Substitutions in a minibinder against a bacterial galactosyldiacylglycerol synthase

Target sequence: MIKLKDKDTGLALDSITEEHLKFLVDQLEEESDEDQDYYLNQTTVDLFAAVDGADPALIDVLRKALNGREEMEIVWSRT

Starting binder sequence: SDEDEEEAFDRLMERYERHFRNYLKKQLKMDEDEVEEILQELRKQFRALREKKRQQGMTRKEFRKELMRLNGTFISEVMEERAKEEERQ

Predicted structure:
């Protein structure tokens, strides 16, 4: 299970699956280093939602995390 | 190495352009000629950002964030232009 947090507020967000994290890494072209925070904005979530194979559950988590904001950063960790 | 880093930035630019193309075609239902005109301008802005990164030492993370912001700006411009065309008809 992957835990998400809002980087600015430190508040816990919904958890996601390993498959959800893989999707995010693939779309962002993130090199699998120690970089565990991702920038998101409304447009990027919309673009991800249009990708074939995007899980609506993941998209819902990301939209809820933005909570009407134009942009934010999330931090992930494994538990 | 410098060559590996340059390839990584090329892949980022290509990926974010592909996301944008996919959106224009699937969500906005644009035809291929219309999409290509828009992408030519997006590519110019991506290349300008890449040059800025080289001169100012922008990190890969910062570059990715700026690409995502450009996509947002460009979508807003596309939507605004489409709205103007509808008003003329």
């Amino acid at each position: 299970m992957i835990k998400l947090k809002d980087k600015d507020t430190g508040l816990a967000l919904d958890s996601i699956t390993e498959e959800h994290l893989k999707f995010l890494v693939d779309q962002l072209e993130e090199e699998s280093d120690e970089d565990q925070d991702y920038y998101l904005n409304q447009t990027t979530v919309d673009l991800f939602a249009a990708v074939d194979g995007a899980d609506p559950a993941l998209i819902d988590v990301l939209r809820k995390a933005l909570n009407g904001r134009e942009e934010m950063e999330i931090v992930w960790s494994r538990t | 190495s410098d060559e590996d880093e340059e390839e990584a930035f090329d892949r980022l630019m290509e990926r974010y352009e592909r996301h944008f193309r996919n959106y224009l075609k699937k969500q906005l239902k644009m035809d291929e000629d219309e999409v290509e005109e828009i992408l030519q301008e997006l590519r110019k802005q991506f290349r300008a950002l890449r040059e800025k990164k080289r001169q100012q030492g922008m990190t890969r993370k910062e570059f990715r964030k700026e690409l995502m912001r450009l996509n947002g700006t460009f979508i807003s411009e596309v939507m605004e232009e489409r709205a103007k065309e509808e008003e003329r008809q």

All structures and outcomes here come from computational prediction, and real binding may differ.

Y23F and R64N together were predicted to leave binding about unchanged. In the binder's first helix, F23 kept the tyrosine's contacts with target D46 and L47 and added A50. In the third helix, R64 had formed a salt bridge with target E30 and a hydrogen bond to the backbone of L28. N64 lost both, but stayed against L28 and bonded to the backbone of E29, which may have compensated. The starting design remained the parent.

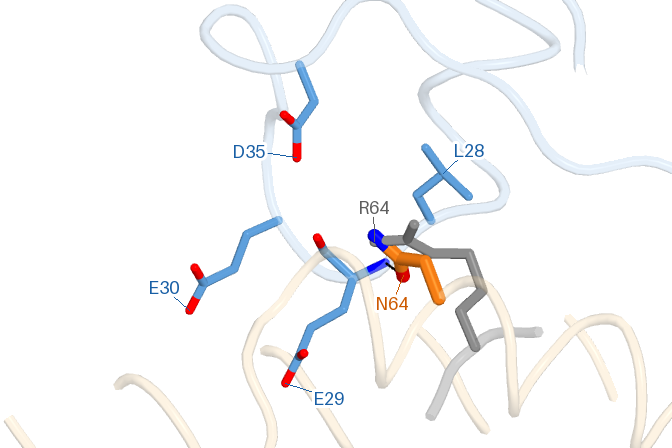
R64N beside target L28, E29, E30 and D35, with the old side chain gray, the new one orange and target residues blue. These views use one predicted model apiece and draw its polar contacts as dashes; the description keeps to bonds found in a majority of the models.

L12H with R64T was predicted to weaken binding. Binder L12, in the first helix, had rested against target E29, whereas histidine only grazed L28. T64 barely reached target E30 and made no hydrogen bond to the target backbone. Either loss could have been responsible, and neither substitution was kept.

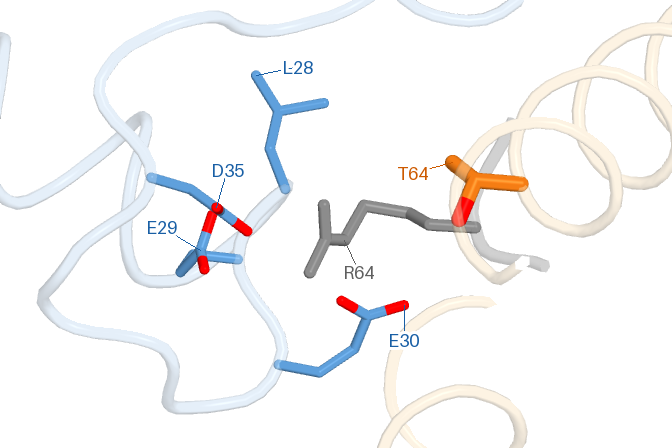
R64T with target L28, E29, E30 and D35.

K61P was predicted to be harmful and was dropped. The binder's lysine had formed salt bridges with target D35 and D37, despite lying near the positive K7, and proline made no steady contact. Losing the charge probably mattered, though proline may also have strained the third helix.

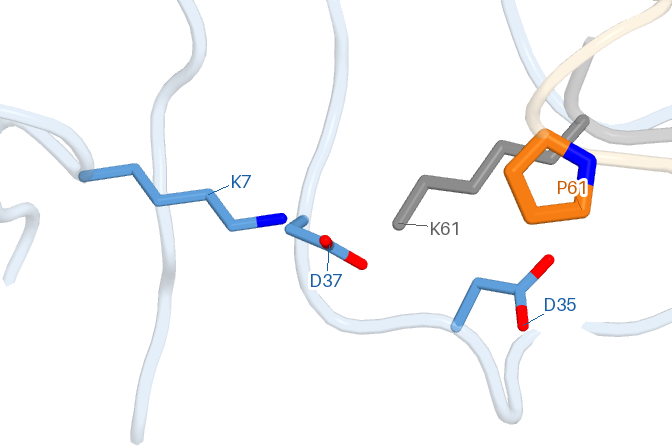
K61P with target K7, D35 and D37.

M68Q was predicted to strengthen binding. Methionine, in the binder's third helix, had lain against target L28, Y39 and T44, with its backbone hydrogen-bonded to N41. Glutamine gave up L28, kept the rest, and added hydrogen bonds to T44 and to the backbone of Y39 and N41. An amide can both donate and accept hydrogen bonds, which likely suited this partly polar site. This variant became the parent.

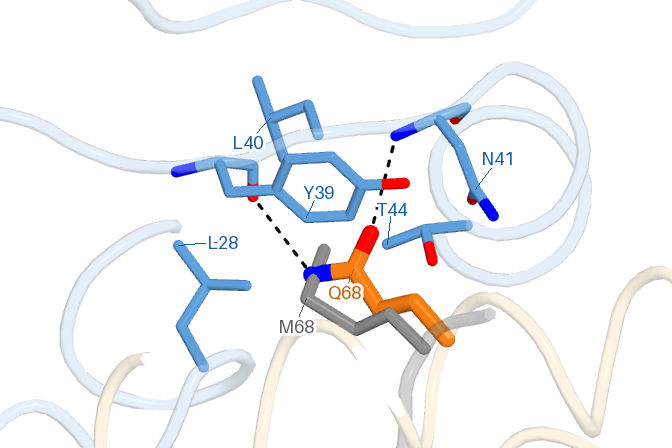
M68Q with target L28, Y39, L40, N41 and T44.

L12I was also predicted to be helpful. Isoleucine sat against target E29 just as leucine had, so its own contacts did not explain the gain. Nearby, binder Y16 regained its contact and backbone hydrogen bond with target L28, and binder K26 bonded to the backbone of A50, suggesting a better-seated first helix. The parent now carried L12I and M68Q.

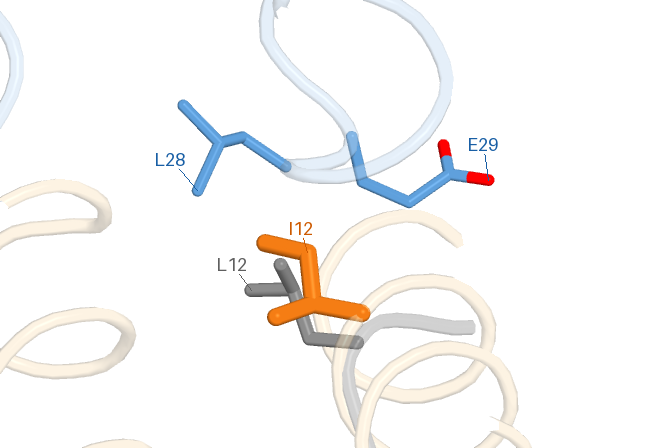
L12I with target L28 and E29.

R64S was predicted to weaken binding and was not kept. In this parent, binder R64 hydrogen-bonded to the backbone of target L28 and E29 and paired with E30. Serine contacted E31 instead, and binder R11 and R15 lost their salt bridges with E29. The new hydrogen bond to E31 seemed a poor replacement for a hold on the loop's backbone.

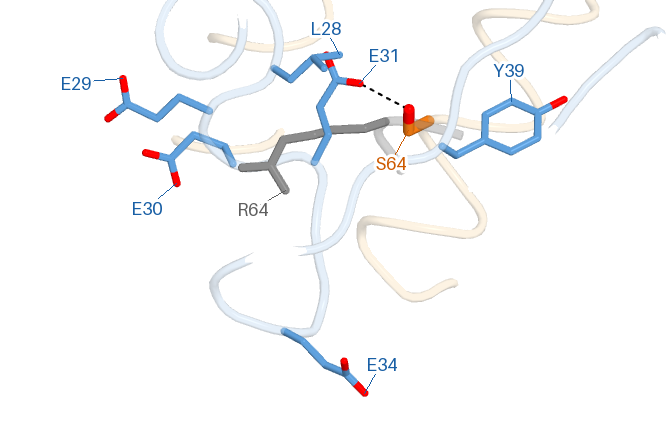
R64S with target L28, E29, E30, E31, E34 and Y39.

For R64G, the prediction was again weaker binding, and the parent stood. Glycine had no steady target contact, and binder Y16 came away from target L28. Among the replacements for R64, only asparagine had retained a hydrogen bond to the target backbone, and only its variant had held level. That bond may therefore have mattered more than the charge, although the asparagine came paired with Y23F.

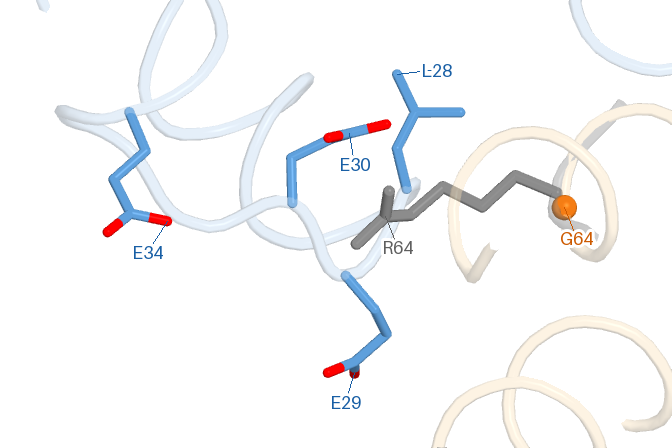
R64G with target L28, E29, E30 and E34.

F20Y was predicted to be very harmful and was discarded. Binder F20, in the first helix, had only brushed target L47, and tyrosine made fuller contact. However, binder Y16 left target L28 for L47, and binder H19 lost its hydrogen bond to the backbone of Q27. The added hydroxyl may have been hard to accommodate, shifting the helix.

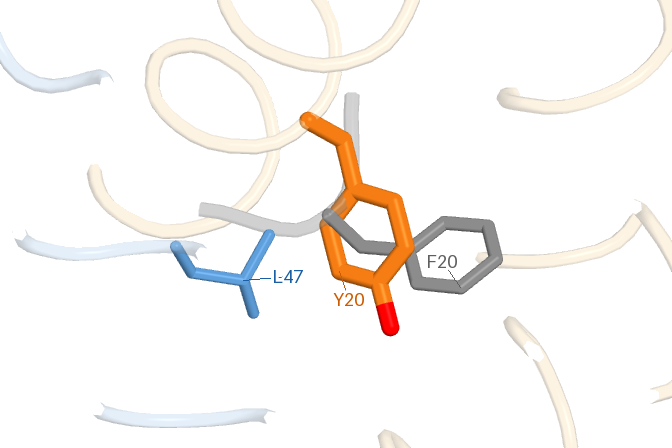
F20Y with target L47.

R69N was predicted to be harmless, with no gain to carry forward. In the binder's third helix, the arginine's salt bridge with target E71 gave way to a hydrogen bond from asparagine to target Y39. Either polar contact appeared adequate here.

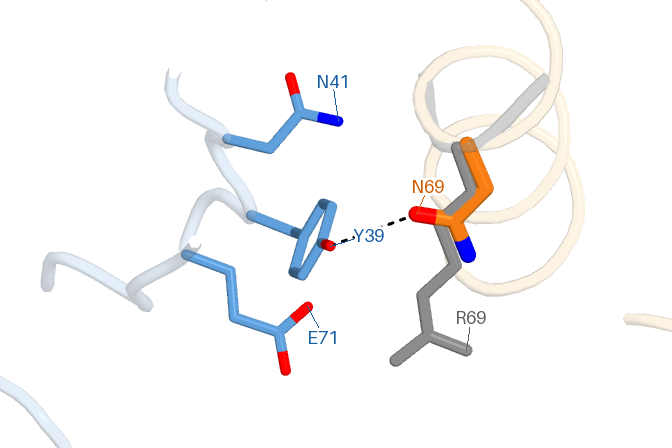
R69N with target Y39, N41 and E71.

Y16K was predicted to weaken binding sharply, so Y16 stayed. The binder's tyrosine had rested on target L28 and hydrogen-bonded to its backbone, while lysine made no steady contact. Binder R11 also lost its salt bridge with target E29. Although the target is acidic, a flexible, charged side chain was apparently no substitute for a ring against this leucine.

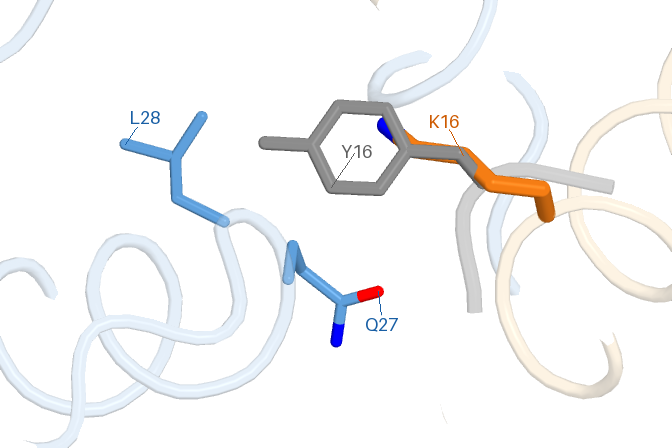
Y16K with target Q27 and L28.

F20P was predicted to be harmful and was set aside. Proline, like phenylalanine, scarcely reached target L47, but binder Y23 lost contact with target D46 and binder K26 lost its hydrogen bond to A50. Proline cannot donate the backbone hydrogen bond that a helix needs, so distortion of the first helix was a plausible cause.

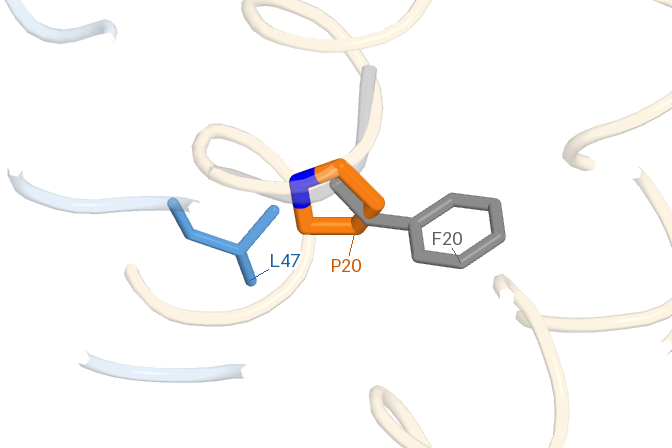
F20P with target L47.

With Q68E, predicted binding weakened greatly, and the parent was retained. Glutamate still touched target Y39 and T44 and hydrogen-bonded to T44, but the side-chain bonds to the backbone of Y39 and N41 disappeared. The two residues are almost the same shape, so the likely causes were the missing amide donor and a negative charge brought against an acidic target.

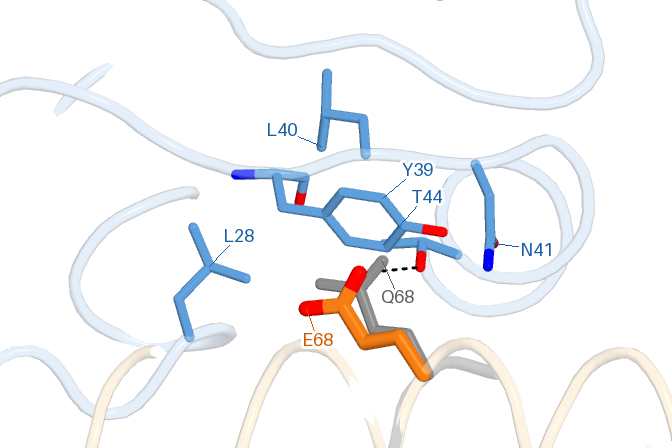
Q68E with target L28, Y39, L40, N41 and T44.

H19L and I75L together were predicted to strengthen binding. In the binder's first helix, L19 kept the histidine's contacts with target Q27, L47 and F48 but gave up the hydrogen bonds to Q27. In the third helix, L75 lay against target T43 as isoleucine had. Leucine may have suited the nonpolar L47 and F48 better, and it favors helices more than isoleucine does, but neither substitution was tested alone. Both joined L12I and M68Q in the parent.

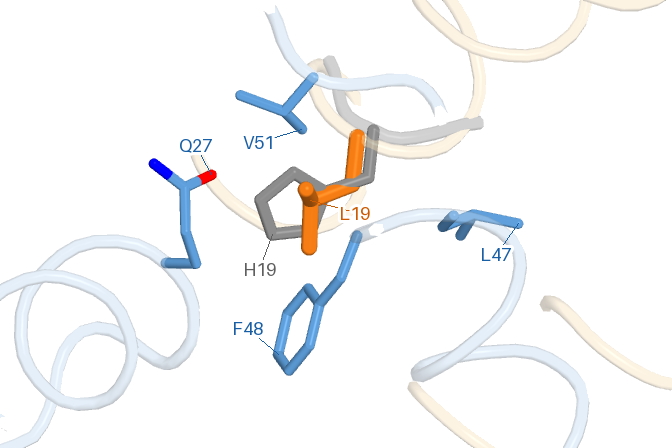
H19L with target Q27, L47, F48 and V51.

Y16F made little difference to predicted binding and was not adopted. Phenylalanine stayed against target L28 without the hydrogen bond to its backbone. Taken with Y16K, this suggested that the ring at binder position 16 mattered more than the hydroxyl.

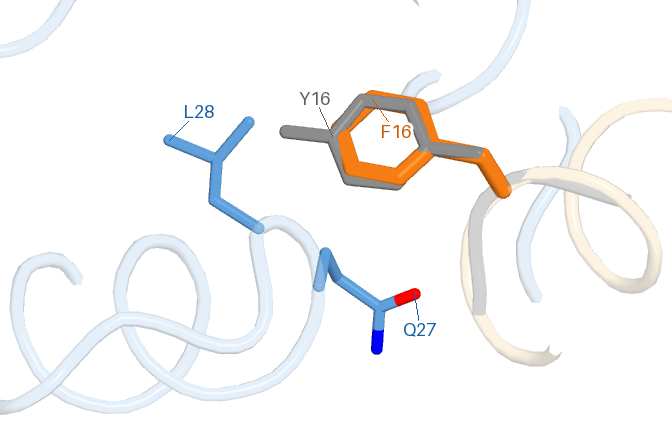
Y16F with target Q27 and L28.

Y23F with K84A was predicted to be harmless, and the parent stayed the same. F23 preserved the contacts with target D46 and L47, while binder position 84, late in the third helix, had no steady target contact with either residue. As in the earlier pairing, the hydroxyl of Y23 looked dispensable.

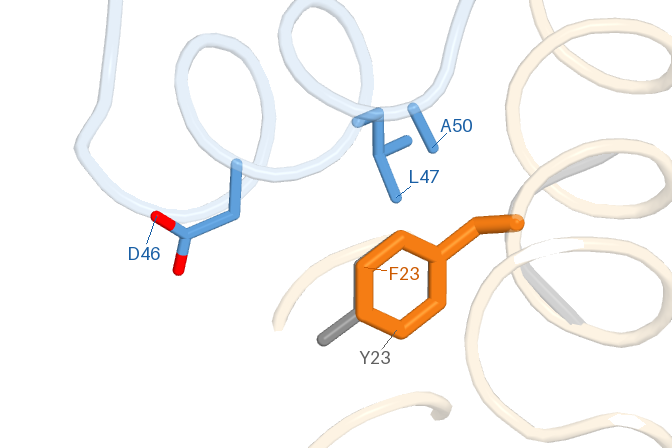
Y23F with target D46, L47 and A50.

S76A and E80V together were predicted to be neutral and were not kept. Neither position in the binder's third helix made steady contact with the target before or after. Binder R64 gained a salt bridge with target E31, with no evident benefit.

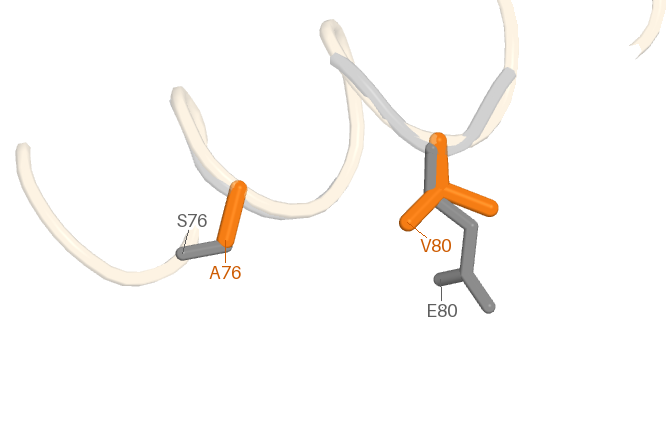
S76A and E80V, with no target residue close enough to be drawn.

G72A left predicted binding about where it was. Glycine in the binder's third helix had hardly touched target T43, and the alanine methyl group settled against it. There was room for this small addition, but it apparently contributed little, and G72 was retained.

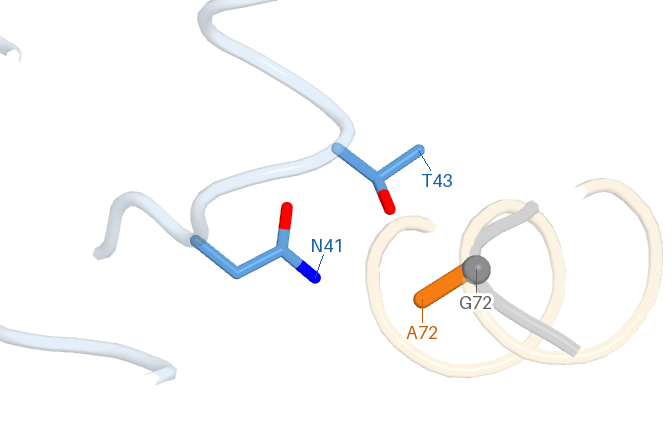
G72A with target N41 and T43.

F20L was predicted to be harmless but was not carried forward. Leucine, like phenylalanine, only skimmed target L47. Alongside the tyrosine and proline variants, this suggested that binder position 20 needed a nonpolar, helix-compatible side chain more than close contact with the target.

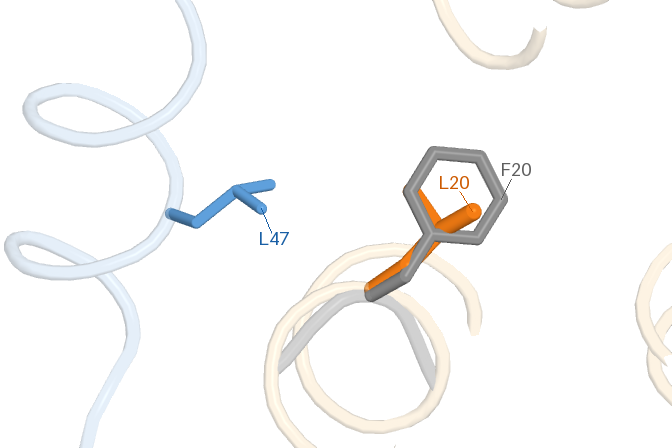
F20L with target L47.

D2E had no appreciable effect on predicted binding and was not adopted. It preserved the negative charge at the start of the binder's first helix, where neither residue made steady contact with the target.

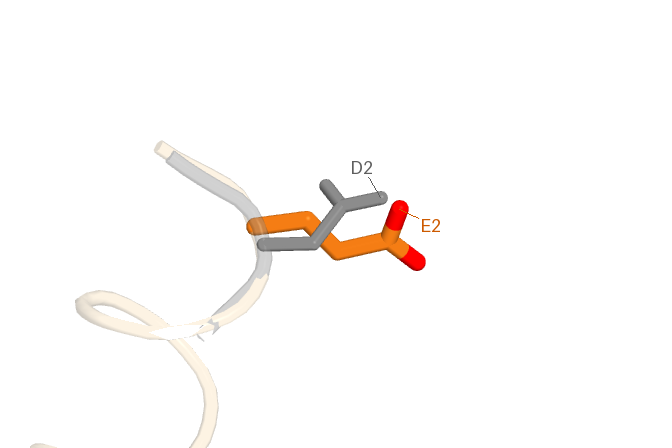
D2E, with no target residue close enough to be drawn.

The best design carried L12I, H19L, M68Q and I75L. It was predicted to bind far more strongly than the starting design, and its interface was modelled with confidence.

Final binder sequence: SDEDEEEAFDRIMERYERLFRNYLKKQLKMDEDEVEEILQELRKQFRALREKKRQQGMTRKEFRKELQRLNGTFLSEVMEERAKEEERQ

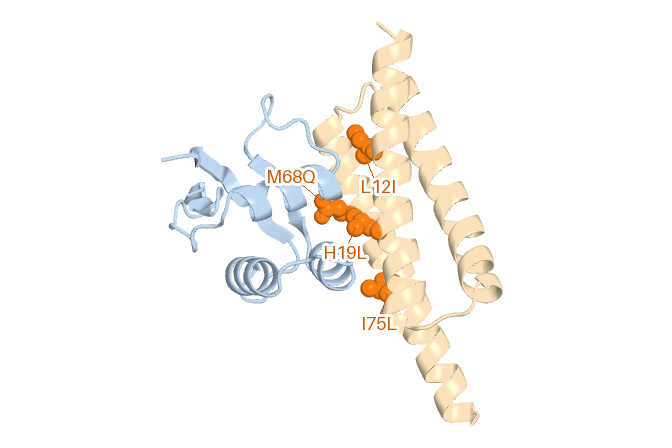
The final complex, with the target pale blue, the binder pale orange and side chains that differ from the start as orange spheres.

The predictions favor a binder whose first helix lays nonpolar side chains along the target's helical surface. That means an aromatic ring at position 16 against target L28, another at 23 against D46 and L47, and isoleucine at 12 beside E29. Leucine at 19, against Q27, L47 and F48, was favored together with leucine at 75, against T43. Position 20 accepted phenylalanine or leucine.

From the third helix, the predictions favor polar side chains that reach the target backbone: glutamine at 68 for Y39 and N41, and arginine, or possibly asparagine, at 64 for the stretch around L28 and E29. Positive residues complement the acidic surroundings, with binder K61 near target D37 and, though never varied, binder R11 and R15 at E29, K26 at D52 and R60 at E31. The salt bridge from binder position 69 appeared replaceable.

The predictions argue against glutamate at binder position 68, lysine at 16, tyrosine at 20, serine or glycine at 64, and proline in the helices at 20 or 61. The substitutions tried away from the interface offered no predicted gain.